An arginine sits between a glycine and a glutamate in a loop of uroporphyrinogen-III synthase from Burkholderiales, placing opposite charges side by side. This enzyme is the target for a minibinder of 64 residues.

Target sequence: MPRPVVITRPAAQAGELASLVAALGREAVLFPLLEIHPLPDPAPLQAALAALERYALVAFVSPNAIDAAFAARPMWPAGMTLAVVGEGSRMALARHGVTDGNATILRPLDSRRSDSEGLLAALDKSLLPGKEVLIIRGENGRELLADALRAAGARVTTVAAYRRSAPVPEAGQFAQLVRLIESSCDWIVTSSEAMRNLVEIVGQAGGEGAVAKMQQQHLLLPHARIAESARLMGFMNITETGSGDEGLLAALQSRP

Starting binder: DDDDAGYNLTDAERRALPRLVRRFMRLQRSDSAAARRGRRRVRAAARRLLPGLPPALFRWFFED

Predicted starting complex, target first:
């Protein structure tokens, strides 16, 4: 029997991938390792979005930032220049009706570099001095993109659009986790924070013994920096995939 | 969300980065031998003063 495929995305973002995994004939199991929450106070986001026309560039650091921004302001000016870090974010824009047909969408040239560095490589830094830029991000994100754009001469406003937290598993979820690590599963993990949360939650569930079992599981990781983190945490069975769901599915099909 | 594990500039590095970038970009306006030498000197200073700068950002700012 094929190994179960464990999907660790936030629950609201897991359904399409779970359906595609099931279409491959694999059992999809949801075990979210991140929770996405709206902000307690949305006013700063609303204020930034009220003045969209002033920005030469609006950058989104994740699909969550896009969904939160469009929930707060559904109708955007035509002809905006927008930046995304990967295919998931491009698809999120498309779900809100924003495509290359009605906007300029900047994105990493190399699909394997679905991060802020990859996006920056696609930007012409000589065009940034004096430009106003909005970065829409999570509450707890790192400042790399803002720092780089400011260093290049842009006037950068950052605004938080959502919060992320580790899940707090209930007893039934700990029992499920123990059953999963005692079998052989293929684990899809799509962020370094989710990787850290996995090890932490497994440790809570069953200590060093459970962590050792988890370290023997197979990981499918869509980014080299996630894979590097996983290796430092003692994982040995790692498949680095291409970006997006397409890369994850291709990797699943190449392993029975 | 942007998961850039390992990005961690010190306050000193964060202050130095814009100054080095502005100097480098100014020197990029010219193809003269003096400008090319100047760009090499800025690049060397950036390697010394910005050890925390990720390699991809270093290339983006200081290499063409």

All structures and outcomes here are computed, and none has been checked by experiment. Every swap is made in the binder, and each variant is compared with the parent sequence, meaning the best design so far. The first parent is the starting binder, which cannot be placed on the target with confidence.

As for proline 54 to lysine with phenylalanine 61 to tryptophan, the binder ends up binding worse in the prediction. One swap puts a flexible, charged residue in a loop, and the other enlarges an aromatic side chain in the third helix. Neither design has a reliable pose, so contacts cannot explain the decline, and both swaps are dropped.

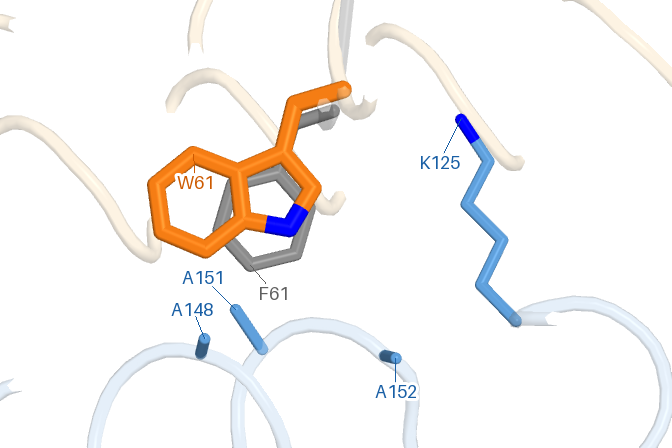
Phenylalanine 61 to tryptophan, with the old side chain in gray, the new one in orange and target Lys125, Ala148, Ala151 and Ala152 in blue. Each close-up shows one of several predicted models, with close polar atoms joined by dashes; some don't hold up in repeat predictions, and the text doesn't count them.

If we introduce aspartate 4 to methionine and methionine 25 to alanine, we see looser predicted binding. The binder loses a charge from its acidic N-terminal loop and some hydrophobic bulk from its first helix. Its placement remains uncertain, and the effects of the two swaps cannot be separated. The parent sequence stands.

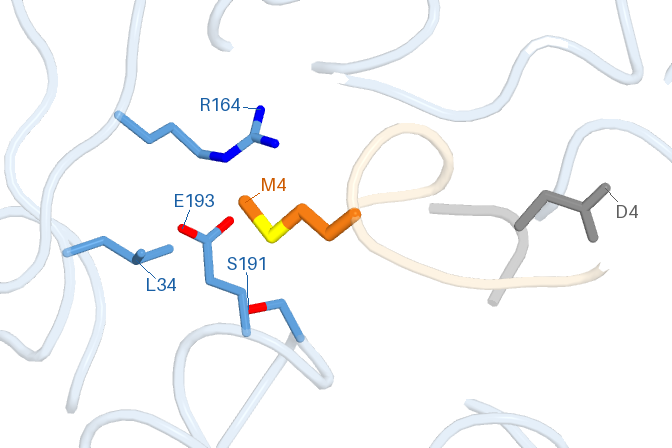
Aspartate 4 to methionine near target Leu34, Arg164, Ser191 and Glu193, with the old binder laid onto the new pose.

The phenylalanine 61 to leucine variant is predicted to bind the target far more avidly than the parent sequence. The binder now takes up a defined position, with Leu61 just grazing target Lys125, Ala148 and Ala151. Such light contact hardly accounts for so large a gain. Perhaps leucine lets the third helix settle where an aromatic ring would obstruct it. This swap is carried forward.

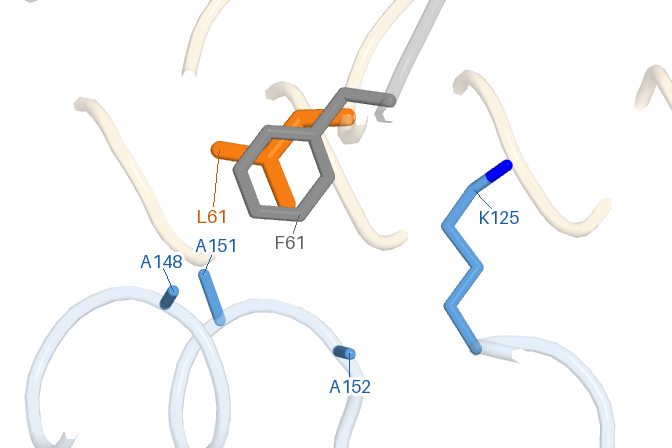
Phenylalanine 61 to leucine beside target Lys125, Ala148, Ala151 and Ala152.

For the proline 18 to arginine variant, the computed affinity improves. Pro18, in the first helix, only brushes target Ala151, whereas Arg18 rests against both Ala151 and Arg150, despite sharing the latter's charge. Elsewhere, binder Asp2 gains a salt bridge to target Arg142, while binder Tyr7 loses contacts with target Glu143 and Asp147. Proline cannot donate a backbone hydrogen bond, so replacing it may steady the helix enough to outweigh the repulsion. Arg18 joins the parent sequence.

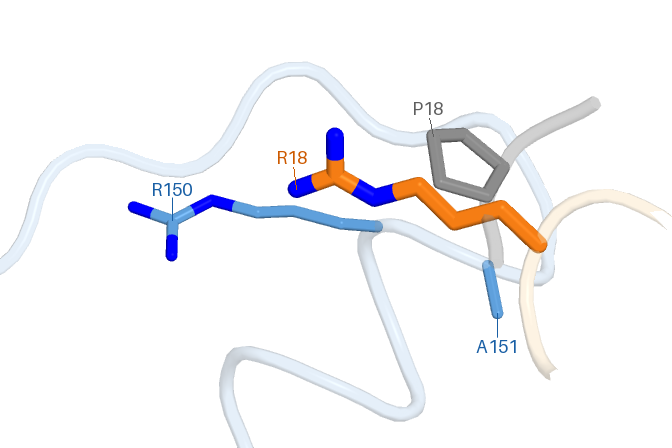
Proline 18 to arginine beside target Arg150 and Ala151.

For the asparagine 8 to glutamate variant, modelled binding to the target persists about unchanged. Either loop residue hydrogen bonds to the backbone of target Glu143. Glutamate adds packing against target Arg142 but approaches the negative Asp147, and binder Asp3 loses its salt bridge to target Arg164. Gains and losses plausibly cancel, and Asn8 stays.

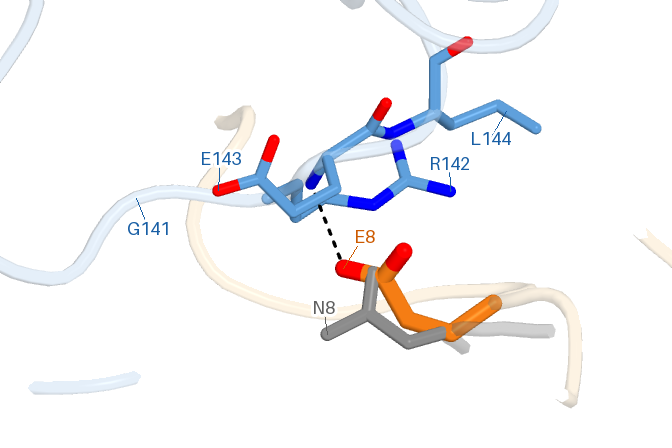
Asparagine 8 to glutamate beside target Gly141, Arg142, Glu143 and Leu144.

As for leucine 57 to arginine, the binder ends up with far worse predicted binding. In the parent sequence, Leu57 of the third helix lies against target Leu144; with arginine, the binder no longer has a dependable pose. A likely reason is the cost of taking a long, charged side chain out of water and into a hydrophobic contact. The swap is discarded.

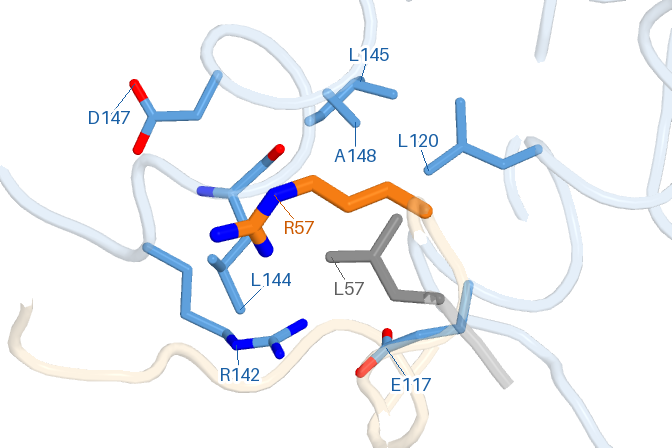
Leucine 57 to arginine, laid onto the earlier design's pose, near target Glu117, Leu120, Leu144 and Ala148.

If we introduce leucine 17 to tyrosine, we can expect much looser binding. Leu17 fits the first helix against target Asp147 and Ala151, but the tyrosine variant cannot be placed reliably. This helical surface of the target may leave too little room for a rigid ring tipped with a hydroxyl. Leu17 is retained.

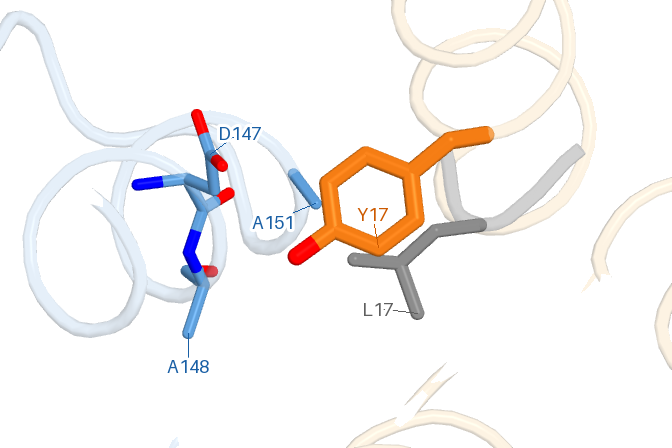
Leucine 17 to tyrosine beside target Asp147, Ala148 and Ala151.

The tryptophan 60 to tyrosine variant is expected to bind less avidly than the parent sequence. Trp60, in the third helix, nestles among target Leu120, Lys125, Leu128, Ala148 and Ala152 and hydrogen bonds to the backbones of Leu120 and Leu123. Tyrosine keeps part of this arrangement but loses the bond to Leu120 and the packing with Leu128, Ala148 and Ala152. The smaller ring seems to fill the pocket less completely, and Trp60 stays.

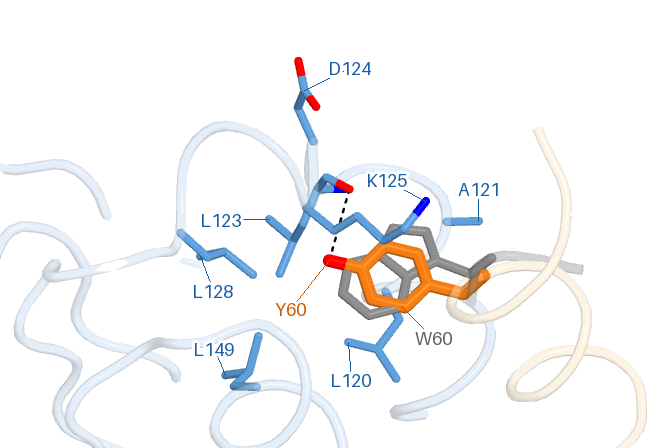
Tryptophan 60 to tyrosine among target Leu120, Leu123, Lys125 and Leu128.

For the arginine 14 to tyrosine variant, the predicted affinity declines sharply. Arg14 reaches from the first helix to form salt bridges with target Glu143 and Asp147. Tyrosine instead touches target Arg142 and Leu144 and bonds to the nearby backbone. The whole binder shifts, and its Asp2 loses hydrogen bonds to target Ser116. The new contacts apparently cannot replace a positive charge facing this acidic patch, and the parent keeps Arg14.

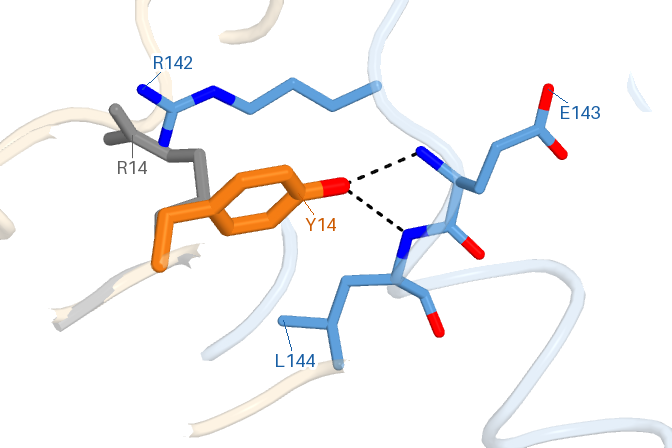
Arginine 14 to tyrosine near target Arg142, Glu143 and Leu144, with the old binder laid onto the new pose.

For the variant combining alanine 5 to aspartate with leucine 57 to valine, modelled binding to the target improves. Ala5 hardly engages the target, whereas Asp5 forms a salt bridge with its Arg196, a hydrogen bond with Ser192 and a backbone hydrogen bond to Arg142. Val57 remains hydrophobic but meets target Glu117 and Leu120 in place of Leu144. Binder Asp1 also gains contacts with target Gly86 and Gly88, as binder Asp2 lets go of target Ser116. The new charge pair is an attractive explanation, but neither swap is tested alone. Both are carried forward.

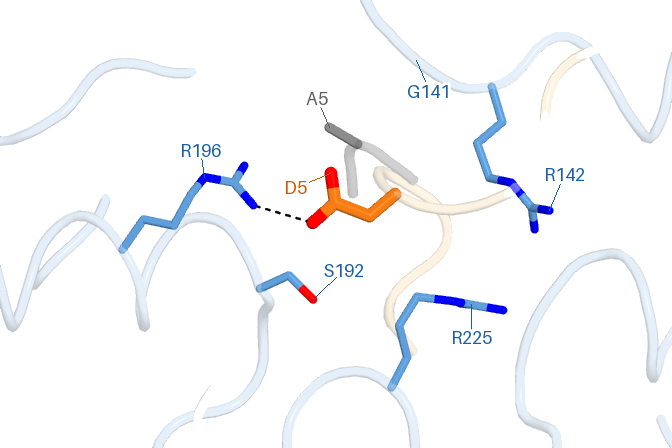
Alanine 5 to aspartate among target Arg142, Ser192, Arg196 and Arg225.

As for aspartate 1 to asparagine with valine 21 to tryptophan, the binder ends up binding far worse in the prediction. Asp1 hydrogen bonds to the backbone of target Gly86, Gly88 and Ser89, near the start of a helix, where exposed amide groups generally welcome a negative charge. Neutral Asn1 merely skims this region. Trp21, in the first helix, keeps valine's contact with target Ala151, bonds to its backbone and reaches Ala152. The lost carboxylate is therefore a plausible cause, although tryptophan's bulk may contribute. Neither swap is kept.

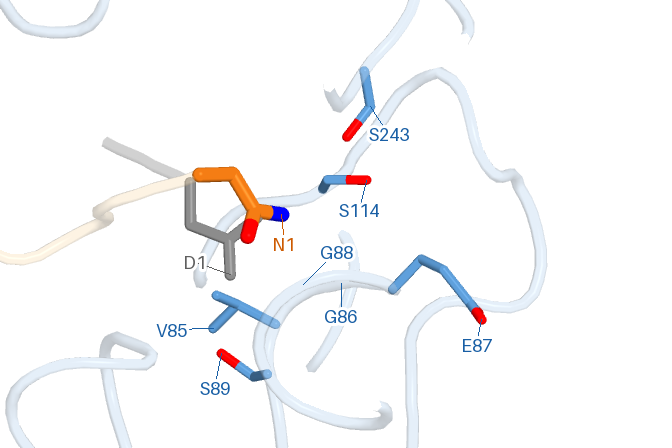
Aspartate 1 to asparagine beside target Val85, Gly86, Gly88 and Ser89.

If we introduce phenylalanine 24 to leucine, we see steady predicted binding. Phe24, in the first helix, makes only glancing contact with target Lys125, and leucine has no lasting partner on the target. Some contacts come and go elsewhere, but this position appears peripheral. The parent sequence is unchanged.

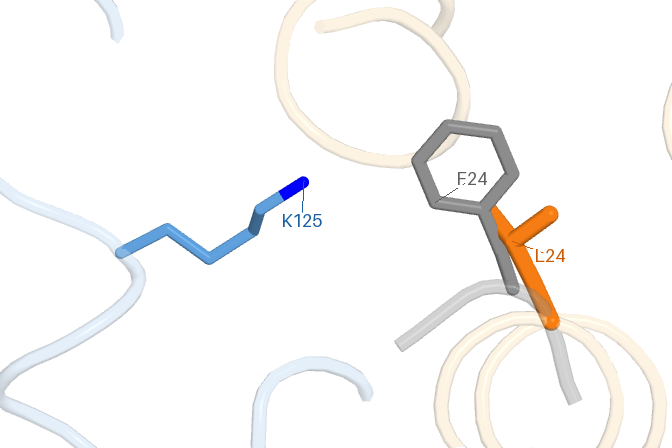
Phenylalanine 24 to leucine near target Lys125.

The variant with aspartate 2 to glutamate and aspartate 4 to glycine is predicted to bind more avidly than the parent sequence. Asp2 offers only a backbone hydrogen bond to target Arg225. Glu2, longer by a methylene group, keeps that bond, adds others to target Ser114 and Ser192, and lies against Ser191, His223, Arg225 and Ile226. Gly4 gives up a salt bridge to target Arg164, but escapes the like charge of Glu193 and pairs backbone to backbone with Arg142. Extra reach and flexibility may together seat the binder's loop more closely, though the credit cannot be divided. Both swaps enter the parent sequence.

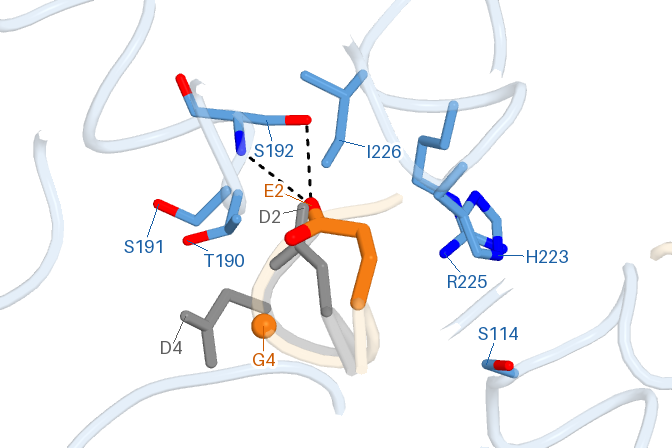
Aspartate 2 to glutamate and aspartate 4 to glycine, with target Ser114, Ser191, Ser192, His223, Arg225 and Ile226.

For the leucine 61 to glutamate variant, the computed affinity declines steeply. The backbone hydrogen bond to target Lys125 survives, but a carboxylate now sits by the nonpolar target Ala148, probably an unfavorable setting for it. At the other end of the chain, binder Asp1 loses contacts with target Val85, Gly86 and Gly88, suggesting a wider disturbance. Leu61 stays.

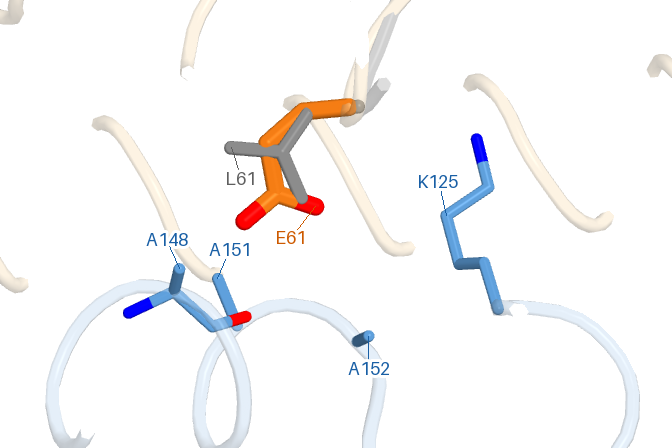
Leucine 61 to glutamate beside target Lys125, Ala148, Ala151 and Ala152.

For the variant with aspartate 5 to glycine and arginine 14 to glycine, modelled binding deteriorates greatly. Gly5 loses the salt bridge to target Arg196, and Gly14 loses those to target Glu143 and Asp147. Glycine may also loosen the first helix. The result fits a role for these charge pairs without showing which matters more, and both swaps are dropped.

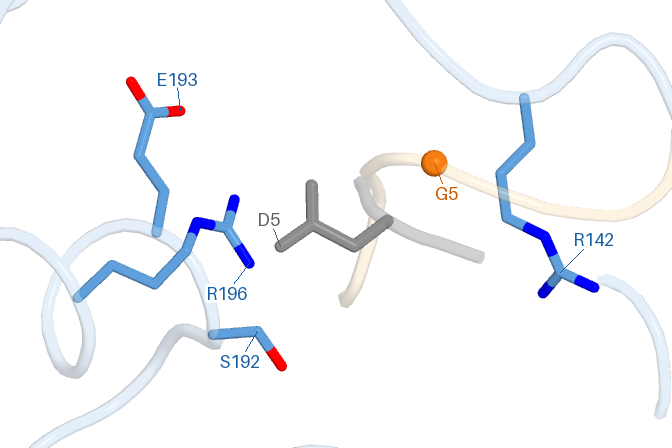
Aspartate 5 to glycine near target Arg142, Ser192, Glu193 and Arg196.

As for glutamate 2 to leucine with leucine 53 to glutamate, the binder ends up with far worse predicted binding. No trustworthy pose remains. Leucine cannot reproduce the side-chain hydrogen bonding of Glu2 around target Ser192, while Glu53 brings charge to a loop position that lightly touches target Leu144 in the parent. Either could be responsible, and neither is kept.

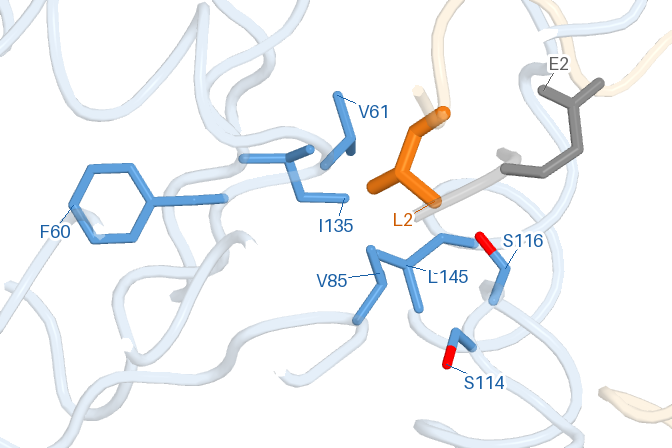
Glutamate 2 to leucine, laid onto the earlier design's pose, near target Val61, Val85, Ser114 and Ser116.

If we introduce leucine 61 to valine, we see much looser binding in the prediction. Both residues make the same backbone hydrogen bond to target Lys125, so the contacts do not explain the loss. Valine is shorter and branches closer to the backbone, which may suit this end of the helix poorly. The parent sequence stands.

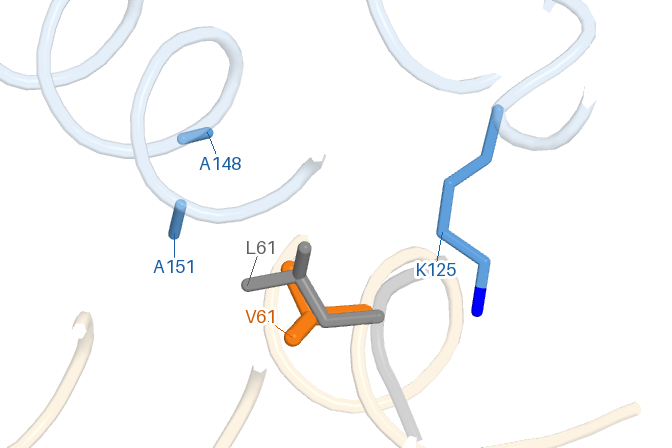
Leucine 61 to valine beside target Lys125, Ala148 and Ala151.

The variant with asparagine 8 to tyrosine and leucine 61 to methionine is expected to bind far less avidly than the parent sequence. Tyr8 loses asparagine's hydrogen bond and packing with target Glu143 and finds no steady replacement. Met61 touches target Ala148 but lacks the backbone bond to Lys125. Binder Asp3 also loses its salt bridge to target Arg142. With losses at both positions, neither swap can be singled out, and both are discarded.

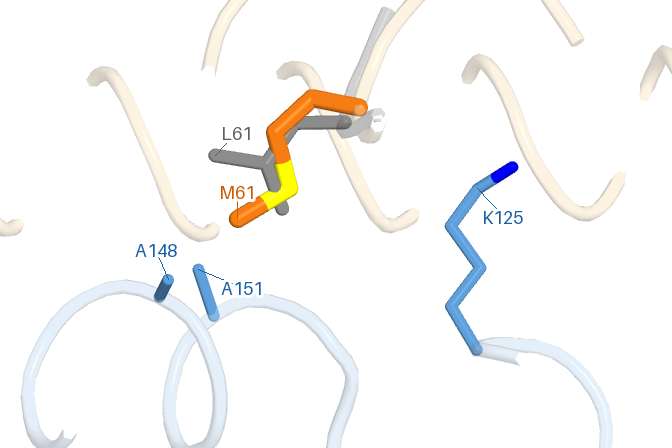
Leucine 61 to methionine beside target Lys125, Ala148 and Ala151.

The best design overall thus carries Glu2, Gly4, Asp5, Arg18, Val57 and Leu61. Its interface is modelled with confidence, and it is predicted to bind far better than the starting binder.

Final binder: DEDGDGYNLTDAERRALRRLVRRFMRLQRSDSAAARRGRRRVRAAARRLLPGLPPAVFRWLFED

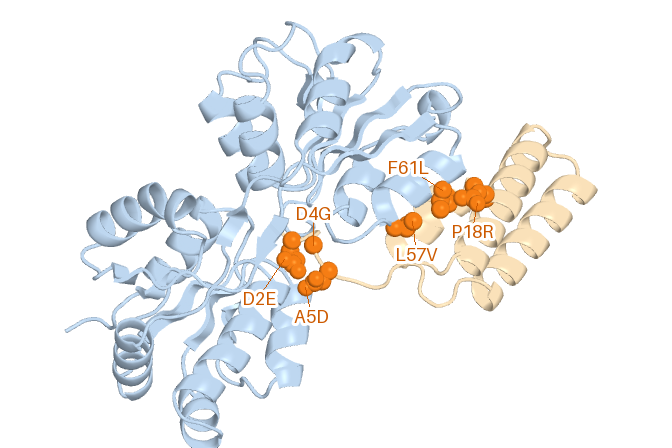
The whole final complex, with the target in pale blue, the binder in pale orange and the side chains that differ from the start as orange spheres.

Against this target, the predictions first favor an acidic, flexible N-terminal loop. Binder Asp1 bonds to target Gly88 and Ser89, Glu2 reaches target Ser192, and Asp3 and Asp5 pair with target Arg142 and Arg196 respectively, with Gly4 making a backbone contact between them. Because the swaps in this stretch come in pairs, the pattern is better supported than any single residue. Further along, the predictions favor a modest polar side chain at binder position 8 to bond with the backbone of target Glu143, and arginine at 14 to face target Glu143 and Asp147.

The rest of the favored interface is mostly hydrophobic and sensitive to shape: leucine at binder position 17, a compact aliphatic residue at 57, tryptophan at 60 to fill the pocket lined by target Leu120 and Leu128, and leucine at 61, where even valine fares much worse. Arginine is preferred to proline at 18, while 24 accepts either phenylalanine or leucine. The predictions argue against stripping the charges from binder positions 1, 2, 5 and 14, placing charge at 57 or 61, shrinking the ring at 60, or putting aromatic bulk at 17 or 61.